Nanobody variants against a HicB-like antitoxin

The target is a HicB-like antitoxin domain-containing protein from Candidatus Curtissbacteria.

Target sequence: MKFVSDQYTFRVIFESDEGGYHAYVPVLVGCHTWGKTLEEVRENIREAIKSHVGSLIKDGQKVPAEIGFEGLEIFSANELQSPRA

Starting nanobody, numbered sequentially along its chain: EVQLVESGGGLVQAGGSLRLSCAASGSTSSVLVTGWYRQAPGKQRVVVASIFSTGRTLYSNSVKGRFTISRDNAKNTVYLQMNSLKPEDTAVYYCWLETRSGDAYWGQGTQVTVSS

Computed backbone of the complex, before any changes:
Amino acid sequence: MKFVSDQYTFRVIFESDEGGYHAYVPVLVGCHTWGKTLEEVRENIREAIKSHVGSLIKDGQKVPAEIGFEGLEIFSANELQSPRA
Amino acid sequence: EVQLVESGGGLVQAGGSLRLSCAASGSTSSVLVTGWYRQAPGKQRVVVASIFSTGRTLYSNSVKGRFTISRDNAKNTVYLQMNSLKPEDTAVYYCWLETRSGDAYWGQGTQVTVSS
């Protein structure tokens, strides 16, 4: 077993795709899924991550670790416009 | 059912370039992702690059900056442009395709040999 921590974080990217969503994990290339709803895709990508990591461990490979985190900053169009004179 | 046919492999000197092609035929309406794996002698088949139906591309760290995956939807063909080739890129390169339902298809493989 090649775990070096009791917690692992993986970034997951979700994109709209033909009436649903797909998700992929940038540091686990080949780890992806598709589903009709975000809830389904979140559940499916968790299973895909477990399978992918399980294969890495079985093959004697290190499990990649994310460094840092990402956030989204949301602005209204009004916040981005100059005040009217 | 989907059929995949690779072409473009061969022998090349280190520092050279090759372009692989993967033509898909059959029922391709539900393709999620297409891409390339490679298998060096005595090694496991590993991912090289992928392109999603949305156009999103991903690369393994070992090829990032040297290889470019692209797609021509009119021809149902995916390409892998391989530049700055190294002897460690020597492998059989397999095209693969996965549908949104999770069905996976593989090509026959094309040999790439990079001499020093």

All structures and binding outcomes here are computed predictions, and none comes from an experiment.

What happens when the binder's CDR3 changes glutamate 98 to isoleucine and arginine 100 to glycine? In the starting design, our first baseline, Glu98 hydrogen-bonds to the target's His32, while Arg100 lies against Asp17, Glu18 and Trp34 and forms a salt bridge with Asp17. Predicted binding is far weaker. The variant has no reliable placement on the target, perhaps because neither new residue has a side chain that can make those polar bonds.

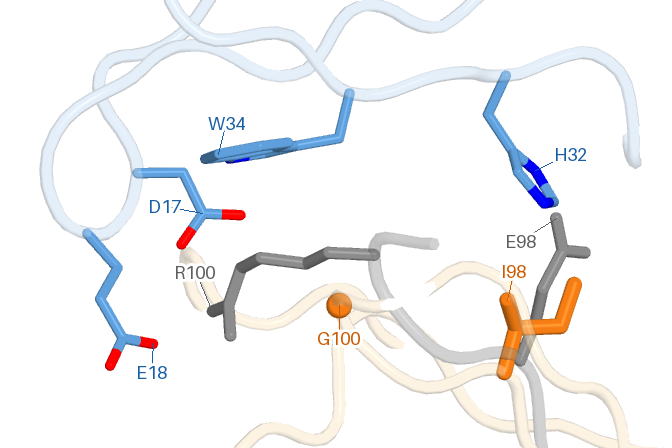
Glutamate 98 to isoleucine and arginine 100 to glycine, overlaid on the baseline pose near Asp17, His32 and Trp34, with old side chains gray, new ones orange and target residues blue. In every panel, a dashed line is a polar contact in that particular model; the text follows the consensus of the predictions, so the two can differ.

How does CDR2 take serine 53 to aspartate and arginine 56 to glutamate? Ser53 hydrogen-bonds to the target's Asp17. Arg56 forms a salt bridge with Glu15 and both rests on and hydrogen-bonds to Tyr24. This variant scores far below the baseline and finds no clear binding position. Each change sets a negative charge beside an acidic target residue, so repulsion is a likely cause.

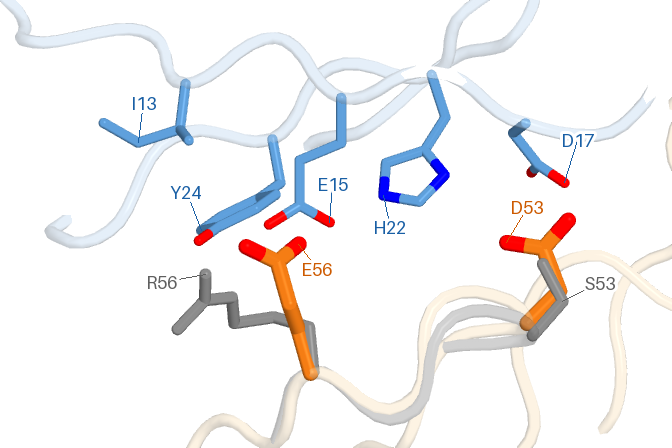
Serine 53 to aspartate and arginine 56 to glutamate, overlaid on the baseline pose near the target's Glu15, Asp17 and Tyr24.

What about phenylalanine 52 to asparagine, threonine 54 to glutamine and arginine 100 to tyrosine? In CDR2, Phe52 sits against the target's His22, Tyr24 and His32, and Thr54 touches His22 and hydrogen-bonds to Glu15. Arg100 pairs with Asp17. The variant is expected to be a much weaker binder, and its placement is uncertain. Losing a ring among the target's aromatic side chains may matter, as may losing the positive charge.

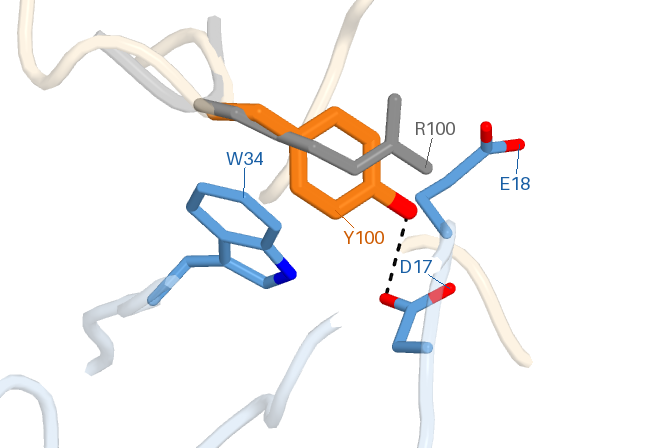
Arginine 100 to tyrosine beside the target's Asp17, Glu18 and Trp34.

What follows from threonine 54 to histidine and arginine 56 to lysine? Both old residues bond to the target's Glu15, and they lean on His22 and Tyr24 respectively. Predicted binding is weaker. His54 hydrogen-bonds to Glu15 and His22, but Lys56 only rests on Tyr24, without the salt bridge or hydrogen bond. Ser53 also loses its bond to Asp17, and the binder's Leu58 loses touch with Tyr24. Lysine keeps the charge but apparently cannot replace arginine's broad, flat bonding group.

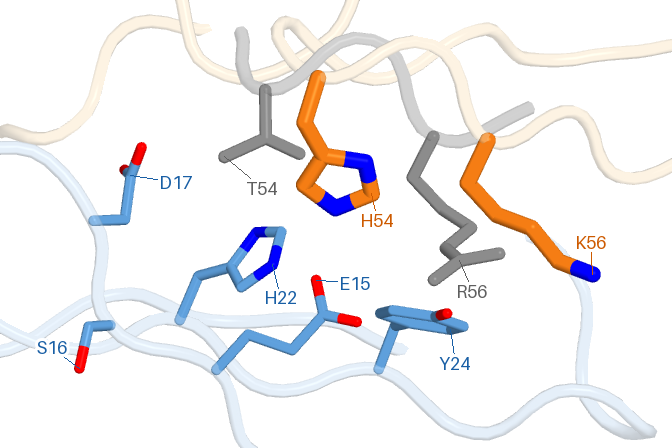
Threonine 54 to histidine and arginine 56 to lysine near the target's Glu15, His22 and Tyr24.

How do glutamate 98 to tyrosine and arginine 100 to lysine fare? Glu98 bonds to the target's His32, and Arg100 spans Asp17, Glu18 and Trp34. The variant scores well below the baseline, with no dependable binding geometry. A bulky tyrosine may fit poorly beside His32, though this pair alone cannot show which change is responsible.

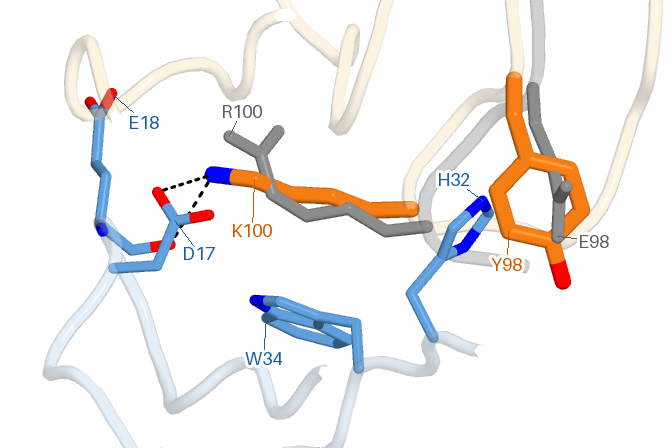
Glutamate 98 to tyrosine and arginine 100 to lysine near the target's Asp17, His32 and Trp34.

What is the effect of serine 29 to asparagine, leucine 58 to alanine and tyrosine 59 to phenylalanine? Ser29, in CDR1, has no steady target contact. In CDR2, Leu58 lies against the target's Tyr24 and Val29, and Tyr59 only grazes Val29. A weaker binder is expected, and its position is unresolved. Alanine may be too short to cover the hydrophobic patch under Leu58.

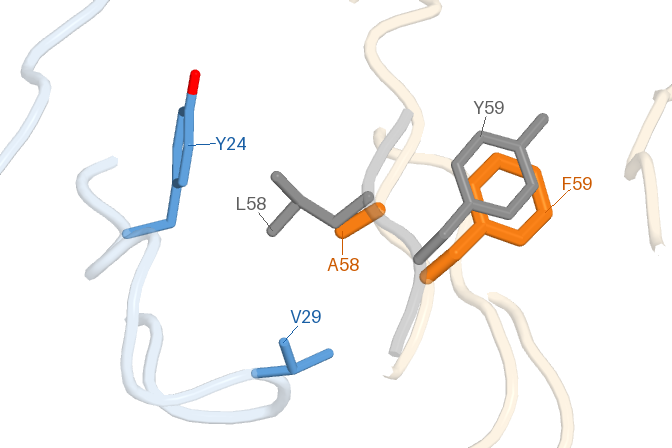
Leucine 58 to alanine and tyrosine 59 to phenylalanine beside the target's Tyr24 and Val29.

What if the binder takes leucine 32 to histidine and glutamate 98 to histidine? Leu32, in CDR1, nestles against the target's His22 and Trp34, while Glu98 bonds to the target's His32. Predicted binding is much weaker, and no convincing complex emerges. Histidine is more polar than leucine and lacks glutamate's negative charge, so either site could suffer.

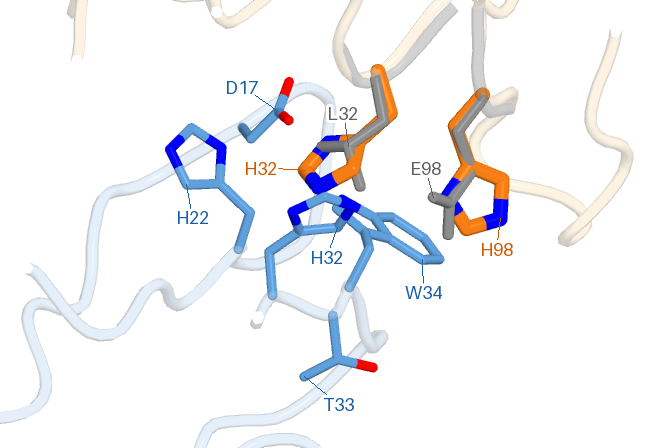
Leucine 32 to histidine and glutamate 98 to histidine, overlaid on the baseline pose near the target's His22, His32 and Trp34.

What comes of leucine 32 to tyrosine and arginine 100 to lysine? Both old residues touch the target's Trp34, with Leu32 also on His22 and Arg100 on Asp17 and Glu18. This variant scores above the baseline and replaces it. Tyr32 covers the target's His22, Thr33 and Trp34 and hydrogen-bonds to the Thr33 backbone. Lys100 stays on Trp34 and bonds to the Glu18 backbone, though the Asp17 salt bridge is gone, as is Thr54's bond to Glu15. The larger ring plausibly fills its site better, but neither change is tested alone. Since Lys100 is tolerated here, Tyr98 looks the likelier problem in the earlier pairing.

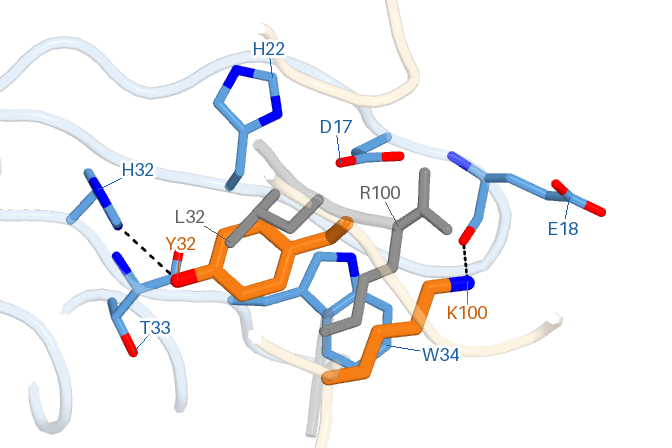
Leucine 32 to tyrosine and arginine 100 to lysine near the target's Glu18, His22, Thr33 and Trp34.

How does the binder respond to valine 33 to isoleucine and threonine 57 to alanine? Val33, in CDR1, touches the target's His32, and Thr57, in CDR2, makes no lasting contact. Predicted binding is stronger, so both changes join the baseline. Ile33 still meets His32, Ala57 stays off the target, and Tyr32 loses its hydrogen bond to the target's Thr33. Isoleucine's extra carbon may give a snugger fit, but the contacts do not clearly explain the gain.

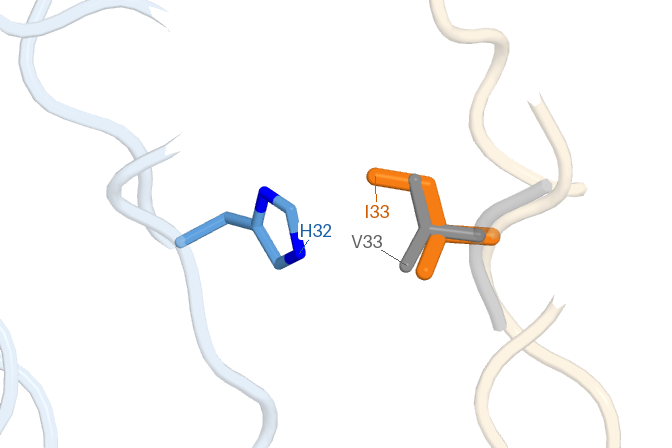
Valine 33 to isoleucine beside the target's His32.

Where do phenylalanine 52 to tyrosine and arginine 56 to isoleucine lead? Phe52 sits among the target's His22, Tyr24 and His32, and Arg56 bonds to Glu15 and Tyr24. The variant is expected to be a far weaker binder and cannot be placed reliably. Isoleucine cannot make arginine's polar bonds, and the added hydroxyl at 52 may also crowd its site.

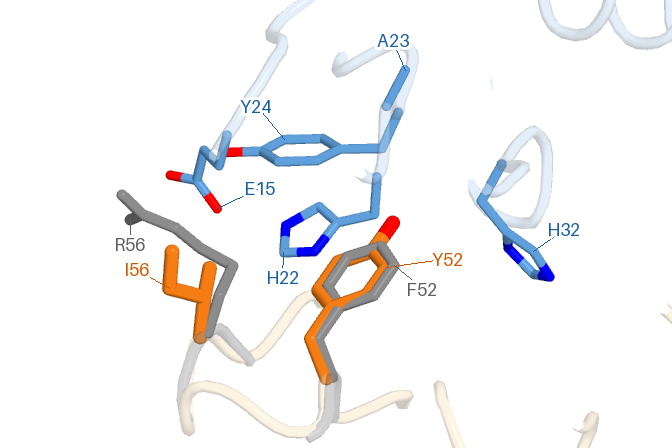
Phenylalanine 52 to tyrosine and arginine 56 to isoleucine, overlaid on the baseline pose near the target's Glu15, His22, Tyr24 and His32.

What do isoleucine 33 to leucine and lysine 100 to aspartate do? Ile33 rests on the target's His32, while Lys100 lies on Trp34 and bonds to the Glu18 backbone. The result scores far below the baseline, without a settled orientation. Aspartate is probably repelled by the target's Asp17 and Glu18, which leaves leucine's own effect unknown.

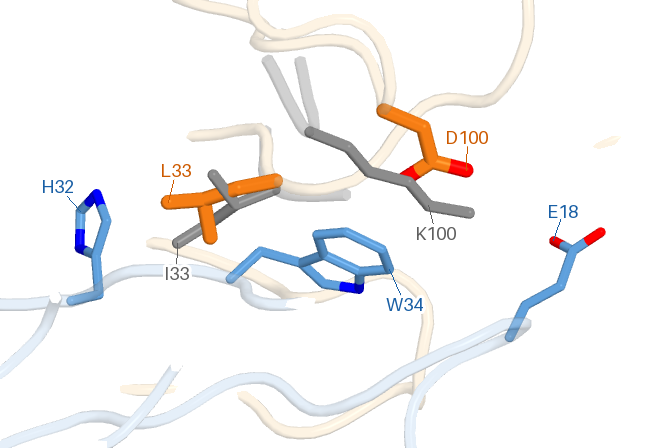
Isoleucine 33 to leucine and lysine 100 to aspartate, overlaid on the baseline pose near the target's Glu18, His32 and Trp34.

And isoleucine 33 to proline with arginine 56 to lysine? Ile33 contacts the target's His32, and Arg56 holds Glu15 and Tyr24. Predicted binding is far weaker, with no trustworthy placement. Proline may distort the backbone at the end of CDR1, adding to the loss of bonds seen earlier with Lys56.

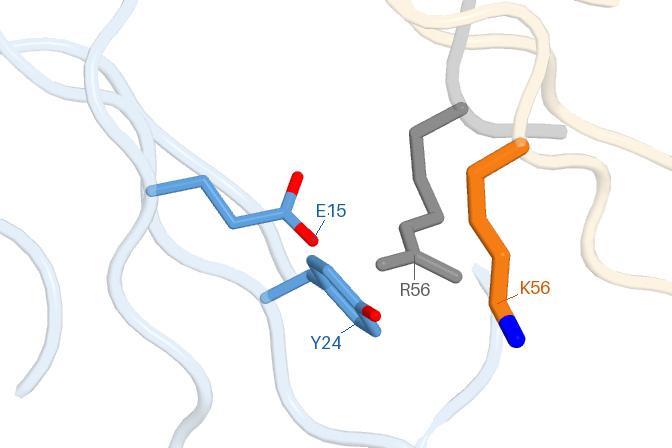
Arginine 56 to lysine beside the target's Glu15 and Tyr24.

How does serine 53 to aspartate fare alongside tyrosine 59 to leucine? Ser53 hydrogen-bonds to the target's Asp17, and Tyr59 just brushes Val29. A much weaker binder is expected, and its position stays unclear. This is the second such result with Asp53, consistent with repulsion from Asp17.

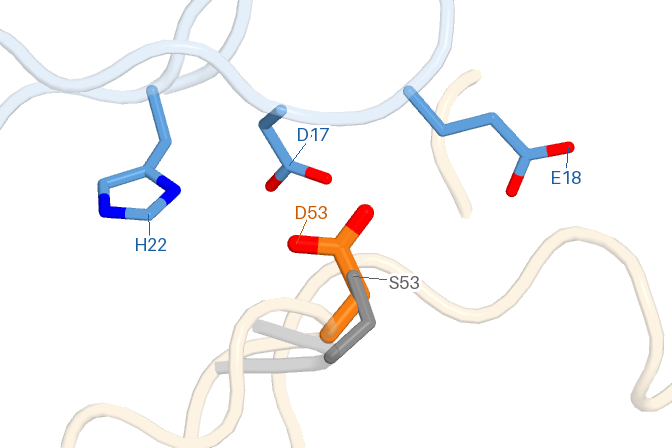
Serine 53 to aspartate, overlaid on the baseline pose near the target's Asp17, Glu18 and His22.

What happens with leucine 58 to phenylalanine and tyrosine 59 to glutamine? Leu58 now rests on the target's Tyr24, and Tyr59 skims Val29. The variant scores far below the baseline. Phe58 still meets Tyr24, but Gln59 has no steady contact, Arg56 loses its hydrogen bond to Tyr24, and the binder's Val47 parts from the target's Gly30. The bulkier residue at 58 may nudge its neighbors out of place, or Tyr59 may help support the binder's own fold.

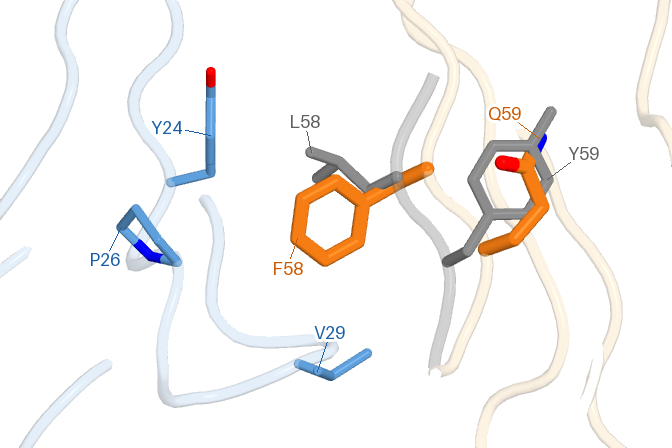
Leucine 58 to phenylalanine and tyrosine 59 to glutamine near the target's Tyr24, Pro26 and Val29.

What about isoleucine 33 to asparagine, arginine 56 to histidine and lysine 100 to glycine? The old residues meet the target at His32, at Glu15 and Tyr24, and at Glu18 and Trp34, respectively. Predicted binding is much weaker, and no firm arrangement appears. A hydrophobic side chain and both positive charges go at once, so the loss may well be shared.

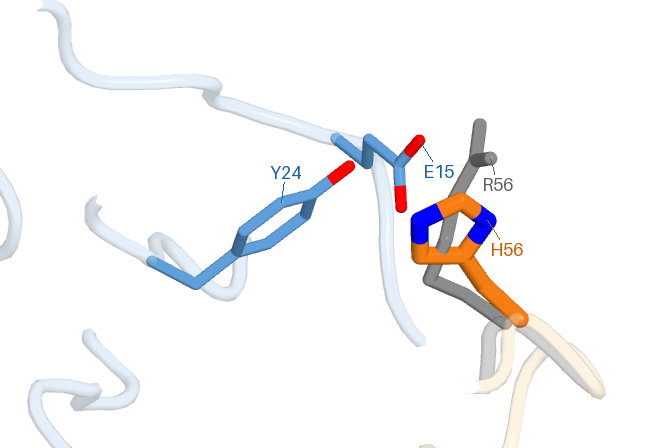
Arginine 56 to histidine, overlaid on the baseline pose beside the target's Glu15 and Tyr24.

What follows from serine 30 to glycine in CDR1, with threonine 99 to lysine and aspartate 103 to glutamate in CDR3? None of the old residues touches the target steadily. The variant is expected to be a stronger binder and becomes the baseline. The new residues make no steady contact either, so the contacts offer no explanation. Loop shape, or added positive charge toward an acidic target, could contribute.

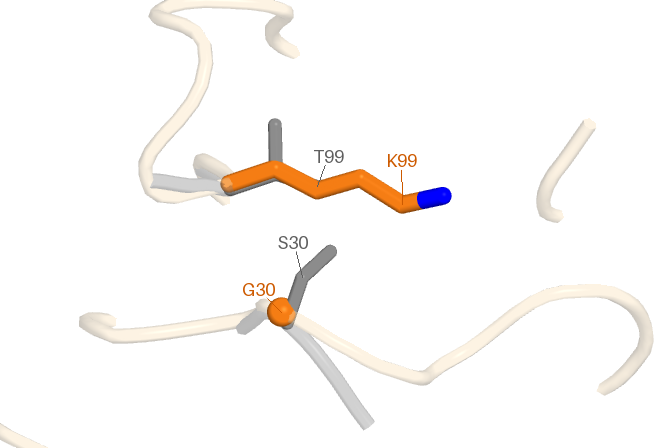
Serine 30 to glycine and threonine 99 to lysine, with no target residue close enough to be drawn.

How do phenylalanine 52 to valine and leucine 58 to valine turn out? Phe52 lies against the target's His22, Tyr24 and His32, and Leu58 against Tyr24. This variant scores well below the baseline and has no reliable docking position. Valine is hydrophobic too, but probably too short to fill these sites.

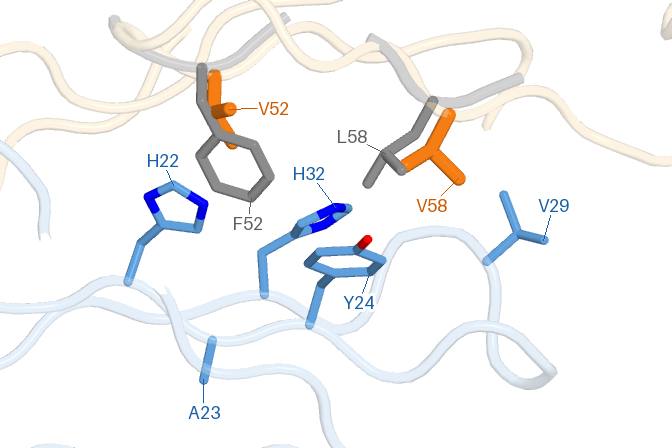
Phenylalanine 52 to valine and leucine 58 to valine near the target's His22, Tyr24, Val29 and His32.

The best design overall carries Gly30, Tyr32, Ile33, Ala57, Lys99, Lys100 and Glu103. Its predicted binding is far stronger than the starting design's, and its modelled interface is moderately confident.

Final sequence: EVQLVESGGGLVQAGGSLRLSCAASGSTSGVYITGWYRQAPGKQRVVVASIFSTGRALYSNSVKGRFTISRDNAKNTVYLQMNSLKPEDTAVYYCWLEKKSGEAYWGQGTQVTVSS

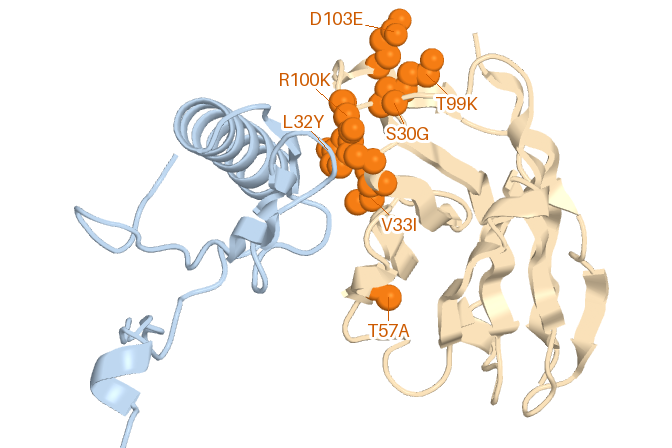
The final complex, with the target pale blue, the binder pale orange and side chains that differ from the start as orange spheres.

So what does this target want from a binder? The predictions favor aromatic and hydrophobic side chains over its exposed rings: Tyr32 against the target's His22 and Trp34, Ile33 against His32, Phe52 among His22, Tyr24 and His32, and a medium-sized Leu58 on Tyr24. Along the acidic stretch, they favor Arg56 to bond with Glu15 and Tyr24, the small, neutral Ser53 and Thr54 near Asp17, and a long, positive side chain at 100 beside Glu18 and Trp34. The binder's Gln44, Val47 and Trp96 also meet the target, at Asp59, at Val29 and Gly30, and at His32, but are never varied.

The predictions argue against negative charges at binder positions 53, 56 and 100, smaller residues at 52 and 58, extra bulk at 58, and any tested replacement for Arg56, even lysine. They also favor keeping Glu98, although its bond to the target's His32 is not among the final contacts. Because every variant combines changes, these preferences for single positions remain inferences.